Minibinder edits against a DUF3347 domain-containing protein

The starting design was an 83-residue minibinder with two helices joined by a loop: DFLIIAIILFLIFQIIYVKMVKKMKKMKKEIQKEINKNNKKNEKIIDKLIDLQIKLHKIEEKMQKIHQIINILFFIYLLLFLD

Its target was a DUF3347 domain-containing protein from Bacteroidota, possibly a single domain of it: MKKIFLIVAFVATFSAQNGFAQDNTNDSKPGQLLDLYYQIKDALLKGNPALAATTAEAFSKTALAVKGLPEADRKVLLKDASALSSTKDLKEQRVYLVDFSEHMYALAKSVKLSTDPIYKIWCPMKKANWLSKESAIKNPYYGSAMLTCGKVTETLK

Modelled complex:
């Protein structure tokens, strides 16, 4: 009798939590945003717009959940991620990467995102920056067409 | 009896909570659809939709916390009745 009540209560609790728990990442940290940014940048480097859009959706979920993120940065980054996830056109996504990279760098200067260096790389042909965890130049705006167009101009440690 | 009444109320609460979760998921989906539709077309609408998206997430977190607290309190109540 008592065991049946506990089983019923456990089942009812478990069923209700499944409706939310699958959609929410309660332990999200600001550094996860940088990791997802790098994944989006690398997807565009490889010319994979579907992966970039899917990863931008994950970025939005994480940006909504992260604690300790300044609200102005949260809003701007959500706008950037929504633009990237709203299209599967590689050329459009590479345009959206420009501001997304600048907004990520601004966040990186105000919040400790990583213990590893963050390299800010400038491409004069695109007149745009991107962020990399490596100093090696792999241009996400042009991919293989102009892979090495860039120069590290800043490094955050 | 108090125990039976408490179990019935808890089950009703769980049903209401599940309905609220489904409504929240539907609202989140509609907001995302409107964001995708209005991207690059109207910056003011996008700003309002992102603000709403943030507010809905905060409400969802509060709902989850309240649900957890009520589940814990109900479980403690059951243990007290079982001695």
């Amino acid at each position: 009798m008592k065991k049946i009540f506990l089983i019923v209560a456990f089942v009812a609790t478990f069923s209700a939590q499944n409706g939310f728990a699958q959609d929410n990442t309660n332990d999200s940290k600001p550094g996860q945003l940088l990791d997802l940014y790098y994944q989006i940048k690398d997807a565009l480097l490889k010319g994979n717009p579907a992966l970039a859009a899917t990863t931008a959706e994950a970025f939005s979920k994480t940006a909504l959940a992260v604690k300790g993120l300044p609200e102005a940065d949260r809003k701007v980054l959500l706008k950037d991620a929504s633009a990237l996830s709203s299209t599967k056109d590689l050329k459009e996504q590479r345009v959206y990467l420009v501001d997304f990279s600048e907004h990520m760098y601004a966040l990186a200067k105000s919040v400790k995102l990583s213990t590893d260096p963050i390299y800010k790389i400038w491409c004069p042909m695109k007149k745009a920056n991107w962020l990399s965890k490596e100093s090696a130049i792999k241009n996400p705006y042009y991919g293989s067409a102009m892979l090495t167009c860039g120069k590290v101009t800043e490094t955050l440690k | 009896d108090f125990l039976i009444i408490a179990i019935i109320l808890f089950l009703i609460f769980q049903i209401i909570y599940v309905k609220m979760v489904k409504k929240m998921k539907k609202m989140k989906k509609e907001i995302q659809k409107e964001i995708n539709k209005n991207n690059k077309k109207n910056e003011k609408i996008i700003d309002k939709l992102i603000d709403l998206q943030i507010k809905l997430h905060k409400i969802e977190e509060k709902m989850q916390k309240i649900h957890q607290i009520i589940n814990i309190l109900f479980f403690i109540y059951l243990l007290l009745f079982l001695d």

Binder helix 1 lay along the target's largely hydrophobic N-terminal helix, from Phe5 to Phe20, and the loop sat by target Ser82, Ala83, Ser86 and Tyr96. Helix 2 crossed target Leu78 and Leu64, formed salt bridges with Lys79, Lys75 and Lys67, and then ran back along the target's N-terminal helix. All structures, gains, losses and neutral results here were estimated by computation, not measured. Each mutant was made from and compared with the baseline, the best design up to that point.

Mutant 1. Ile7Val shortened a helix 1 side chain resting on target Phe5, and Phe75Asn replaced a helix 2 ring that grazed target Leu6. Predicted affinity was far lower, and the binder could not be placed reliably. Less nonpolar surface facing the target's N-terminal helix may have been the cause, through either edit or both.

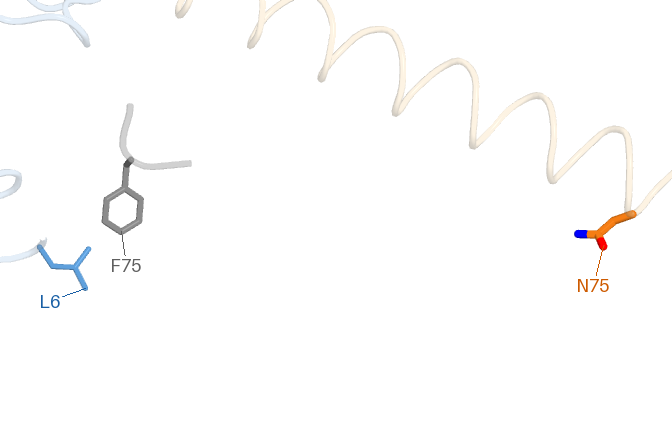
Phe75Asn near target Leu6, overlaid on the baseline pose, with the old side chain gray, the new one orange and target residues blue. Here and below, any dashes link polar atoms that lie close in one sampled model; the text counts only contacts that most of the models share.

Mutant 2. Ile54Tyr changed a helix 2 residue nestled against target Arg74, Lys75 and Leu78. The mutant was a much poorer predicted binder, with no dependable pose. The space between the leucine and the aliphatic stems of the basic residues probably suited a compact side chain better than a bulky phenol.

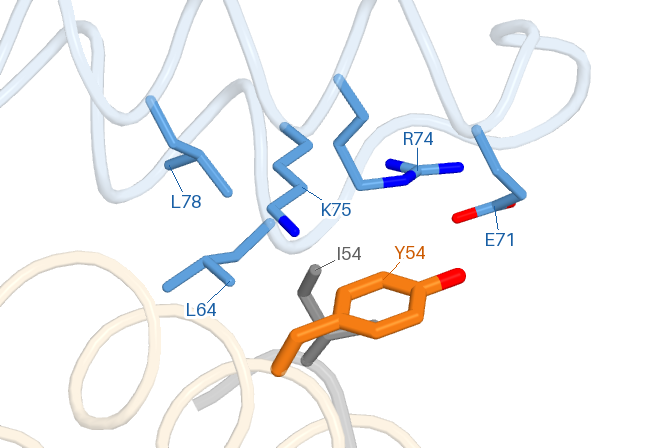
Ile54Tyr among target Leu64, Glu71, Arg74, Lys75 and Leu78.

Mutant 3. Ile50Leu and Glu61Asp both lay in helix 2, where Ile50 touched target Lys75, Leu78 and Lys79, and Glu61 paired with target Lys67. Together they were predicted to be damaging. Both new residues kept those partners, but binder Asp47 lost its salt bridge to target Lys79, and hydrogen bonds to target Ser82 and Asn24 disappeared. Small changes in branching and reach may have disturbed the fit elsewhere.

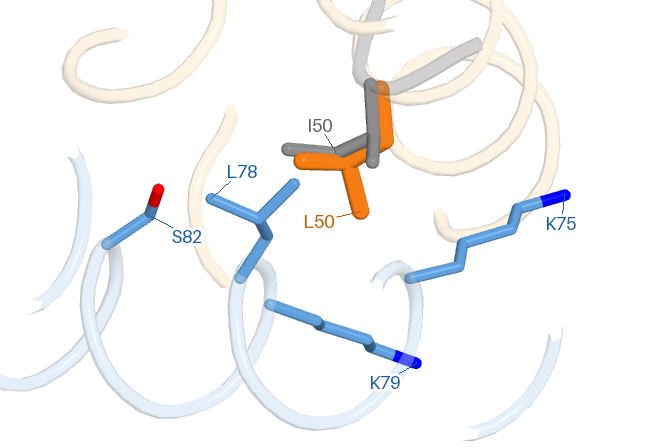
Ile50Leu beside target Lys75, Leu78, Lys79 and Ser82.

Mutant 4. Leu3Ile altered a helix 1 residue with no lasting target contact, and Glu61His replaced the partner of target Lys67. By the model, this mutant was less likely to bind. Neither new residue held a contact, and binder Gln64 lost its hydrogen bond to target Asn24. Removing the negative charge beside Lys67 seemed the likelier cause, though it was not tested alone.

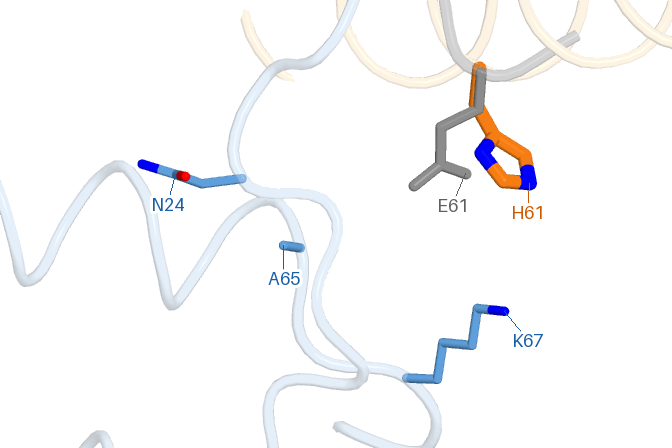
Glu61His with target Asn24, Ala65 and Lys67.

Mutant 5. Asn39Ile replaced a loop residue that touched target Ala83 and hydrogen-bonded to Ser86 and the Ser82 backbone, while Ile45Lys changed a helix 2 residue without a regular partner. Predicted affinity was higher, and both edits entered the baseline. Ile39 lay against target Ser82 and Ala83, and Lys45 stayed free. Nonpolar packing may have outweighed the lost hydrogen bonds, or lysine may have suited a position away from the interface.

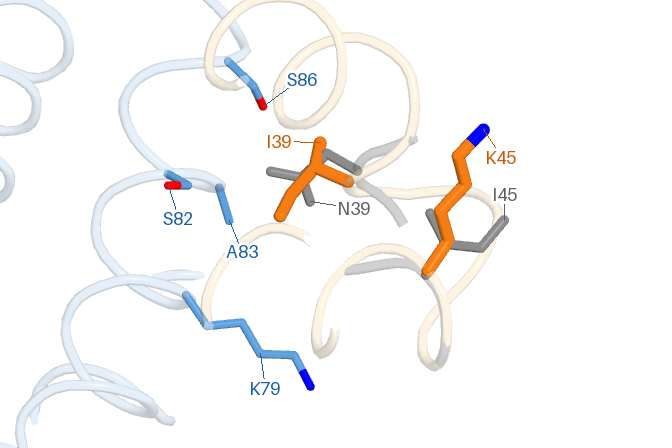
Asn39Ile and Ile45Lys with target Lys79, Ser82, Ala83 and Ser86.

Mutant 6. His67Asn and Phe81His fell in helix 2, where His67 leaned on target Gln17 and the Phe81 backbone hydrogen-bonded to target Lys2. The pair was predicted to be tolerated, without gain, and was not kept. Binder Asn67 and Asn71 formed hydrogen bonds to target Gln17, as did binder Lys40 to target Tyr96, while His81 had no stable contact. The new bonds may only have repaid the lost one and the cost of shedding water.

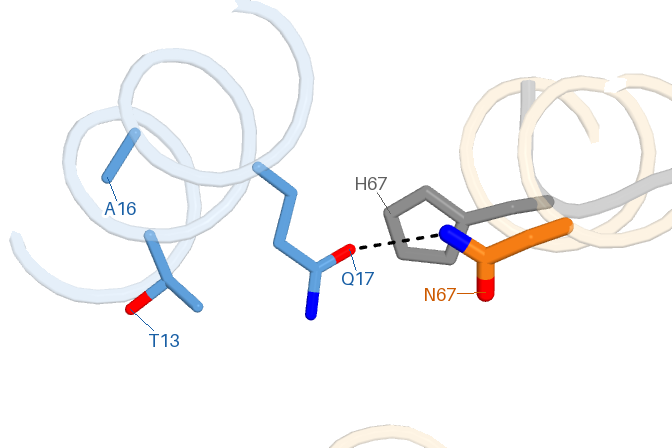
His67Asn near target Thr13, Ala16 and Gln17.

Mutant 7. Phe75Glu put an acid in place of a ring that now rested on target Phe10. The result was a poorer predicted binder. Glu75 still reached Phe10, but the binder shifted on the target, plausibly because a carboxylate was costly to hold against so nonpolar a surface.

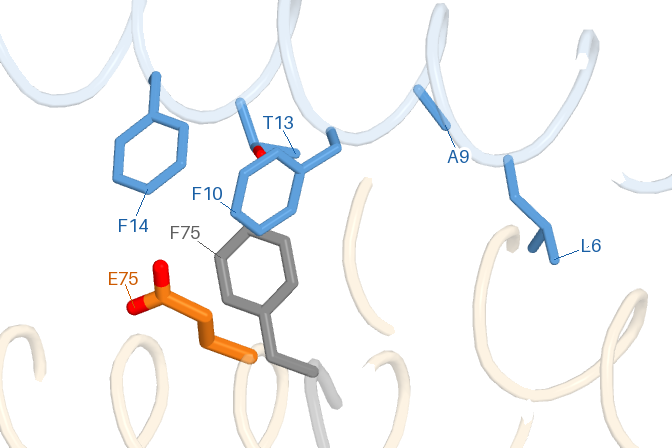
Phe75Glu facing target Leu6, Ala9, Phe10, Thr13 and Phe14.

Mutant 8. His57Val and Phe74Pro changed helix 2. His57 had touched target Leu64 and Ala65 and hydrogen-bonded to the Leu64 backbone, whereas Phe74 only brushed target Ala9. The model found binding much less likely and gave no trustworthy placement. Valine has no side-chain hydrogen bond to offer and proline tends to break helices, so either could have been responsible.

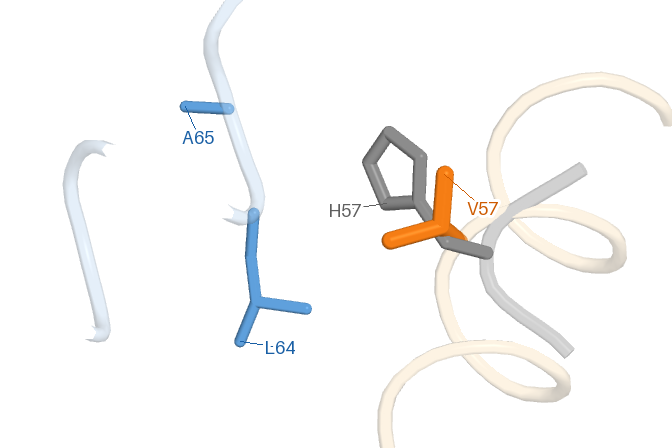
His57Val beside target Leu64 and Ala65.

Mutant 9. Gln14Asn shortened a helix 1 residue in faint contact with target Thr13 and Ala16, and Met63Leu changed a helix 2 residue that by then had no consistent partner. Predicted affinity was essentially unchanged, so the baseline stood. Asn14 hydrogen-bonded to target Gln17, Leu63 stayed unengaged, and binder Ile39 reached target Ser86. Again, a bond to Gln17 came with no evident benefit.

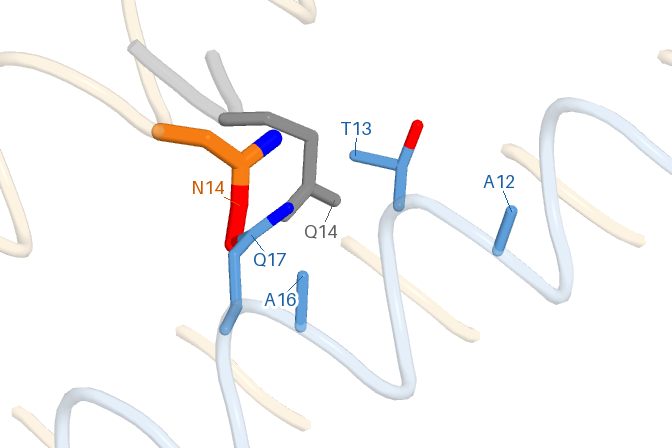
Gln14Asn with target Ala12, Thr13, Ala16 and Gln17.

Mutant 10. Phe74Tyr and Leu78Ile sat late in helix 2, where Phe74 skimmed target Ala9 and Leu78 pressed against target Leu6. They were predicted to be severely damaging, and no convincing complex emerged. An added hydroxyl or a branch nearer the backbone might have spoiled the nonpolar fit, but there were no reliable contacts to distinguish these.

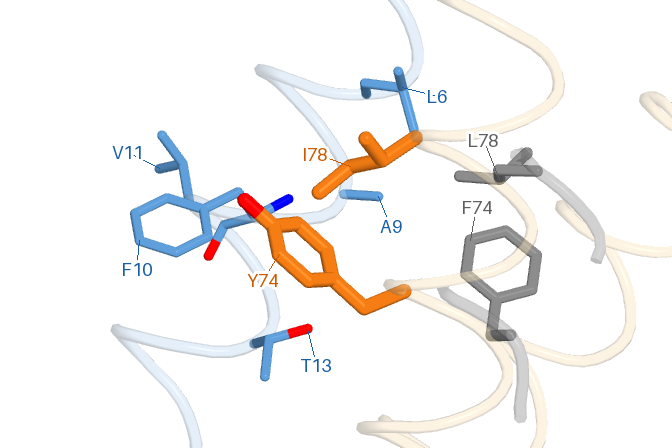
Phe74Tyr and Leu78Ile overlaid on the baseline pose, near target Leu6, Ala9 and Phe10.

Mutant 11. Glu61Asp shortened the partner of target Lys67, and Asn71Gln lengthened a helix 2 residue just within reach of target Thr13 and Gln17. The mutant was about as likely to bind, by the model, and was set aside. Asp61 kept the salt bridge, while Gln71 met target Phe14 and hydrogen-bonded to Gln17. Binder Phe75 gained target Ile7, but binder Lys40 lost a salt bridge to target Glu92. Gains and losses may have cancelled.

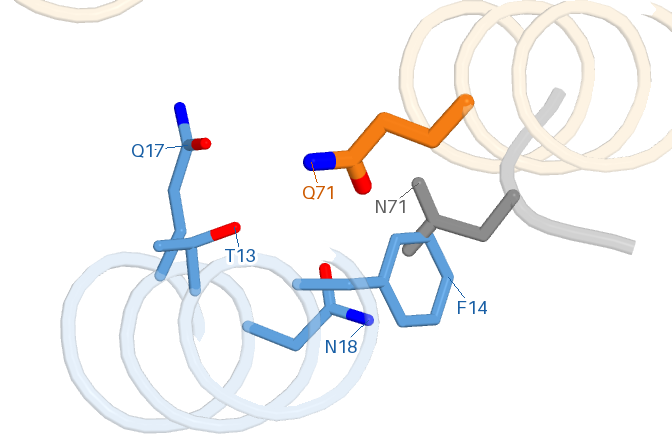
Asn71Gln among target Thr13, Phe14, Gln17 and Asn18.

Mutant 12. Leu11Ala trimmed a helix 1 residue with no persistent target contact, and Leu78Arg replaced the leucine lying on target Leu6. Predicted affinity was much lower, and the pose was unresolved. A charge beside Leu6 was probably unfavorable. Together with mutant 10, this suggested that Leu78 mattered, although it was edited alone in neither.

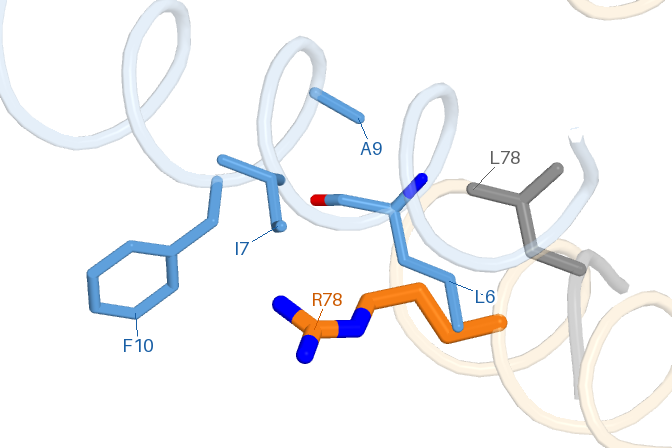
Leu78Arg overlaid on the baseline pose, near target Leu6, Ile7, Ala9 and Phe10.

Mutant 13. Phe75His exchanged the ring on target Phe10 for a smaller, more polar one. The edit was predicted to be neutral and was not carried forward. His75 settled on target Thr13, while binder Leu11 and Gln14 picked up target Val8 and Ala12, respectively. A mostly uncharged ring seemed easier to accommodate here than glutamate had been.

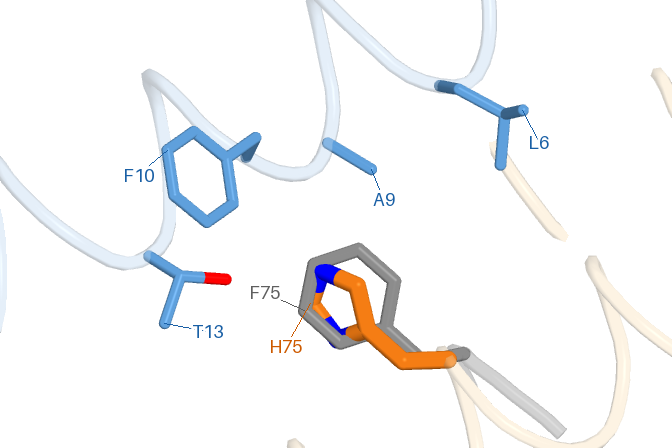
Phe75His with target Leu6, Ala9, Phe10 and Thr13.

Mutant 14. Asn36Lys changed a residue near the end of helix 1 that made only glancing contact with target Ser82 and Ser86. This was a better predicted binder and became the baseline. Lys36 formed a salt bridge with target Glu57 and lay across Ser85, although binder Leu82 lost touch with target Leu6. The gain likely came from a long, positive side chain reaching an acid that asparagine could not.

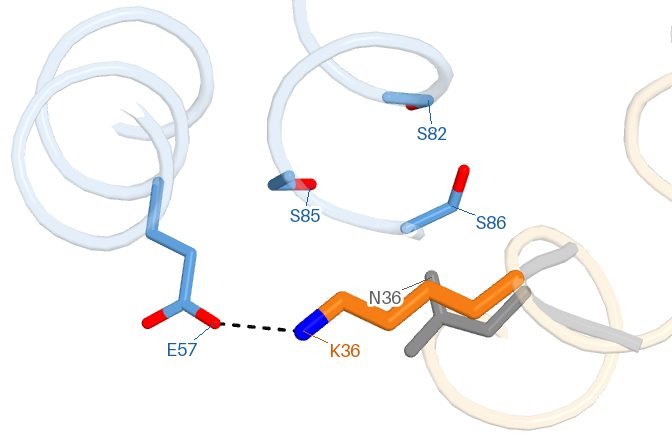
Asn36Lys with target Glu57, Ser82, Ser85 and Ser86.

Mutant 15. His67Asn and Phe75His were combined, with His67 then lightly touching target Gln17 and Phe75 seated on target Phe10. Predicted affinity came out lower. Asn67 remained marginal at Gln17, and His75 scarcely reached Phe10, so weaker packing may have contributed. Each edit had appeared in a neutral mutant, but that tolerance did not extend to the pair on this baseline.

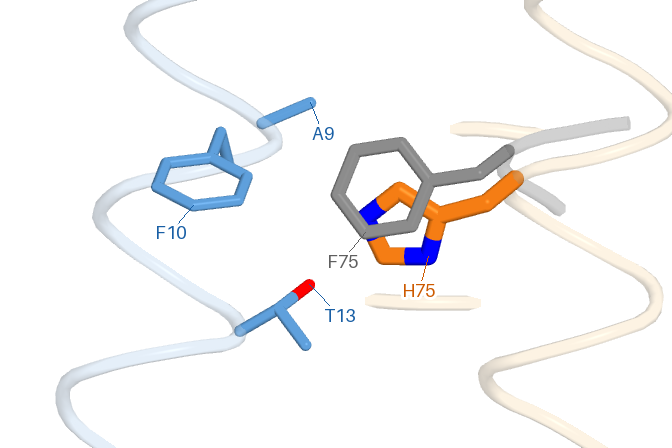
Phe75His beside target Ala9, Phe10 and Thr13.

Mutant 16. Gln53Leu and Glu60Met changed helix 2, where Gln53 touched target Leu64 and Glu60 sat close to the like-charged target Asp23. The pair was predicted to be advantageous and was kept. Leu53 stayed on Leu64, Met60 met target Phe20, and binder Lys25 gained a salt bridge with Asp23. Better hydrophobic matching and relief of repulsion were both plausible, and the edits' shares could not be separated.

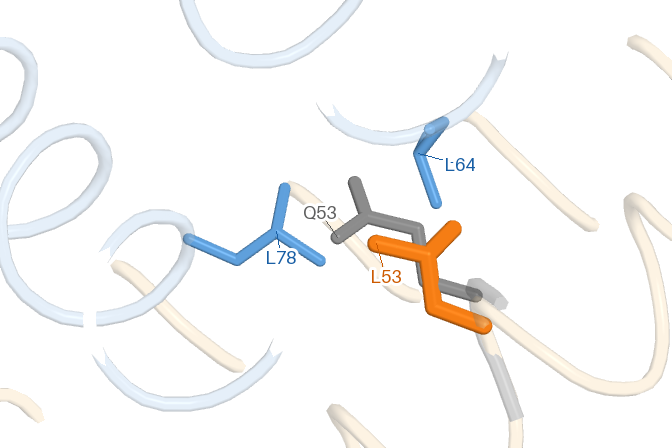
Gln53Leu near target Leu64 and Leu78.

Mutant 16 was the best design overall and a far better predicted binder than the start, with a confidently modelled interface. It carried Asn36Lys, Asn39Ile, Ile45Lys, Gln53Leu and Glu60Met.

Final sequence: DFLIIAIILFLIFQIIYVKMVKKMKKMKKEIQKEIKKNIKKNEKKIDKLIDLLIKLHKIMEKMQKIHQIINILFFIYLLLFLD

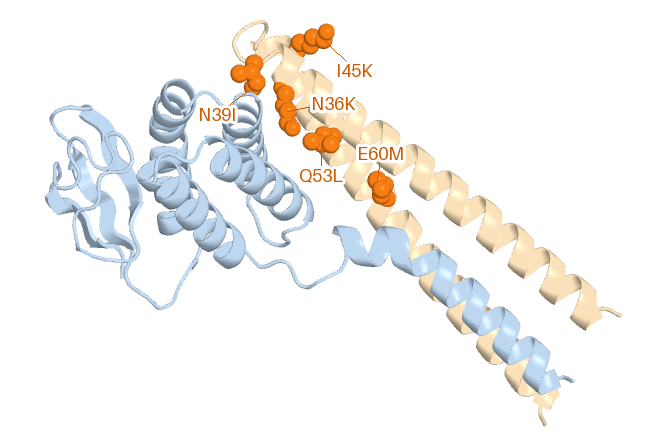
The final complex, with the target pale blue, the binder pale orange and side chains that differ from the start as orange spheres.

The predictions favored a binder that covered two nonpolar regions of this target. Around target Leu64 and Leu78, that meant aliphatic side chains at binder Ile50, Leu53 and Ile54, with His57 hydrogen-bonding to the target backbone and Ile39 nearby on target Ser82 and Ala83. Along the target's N-terminal helix, it meant hydrophobic residues from both binder helices: Ile7, Phe10, Tyr17, Val18 and Val21, then Met60, Phe75, Leu78 and Leu82.

The favored design also matched the surrounding charges. Binder Glu43 and Asp47 faced target Lys79, Asp51 faced target Lys75, and Glu61 faced target Lys67. Binder Lys25, Lys36 and Lys58 paired with target Asp23, Glu57 and Glu71, respectively, and Lys36 was the only gain traced to a single edit.

The predictions disfavored a bulky ring at binder position 54 and an acid at 75. On the weaker evidence of paired edits, they also argued against replacing His57 or Leu78, removing the acid at 61 or putting proline in helix 2. Extra hydrogen bonds to target Gln17 brought no predicted benefit, and even swaps between leucine and isoleucine at the interface could not be assumed harmless.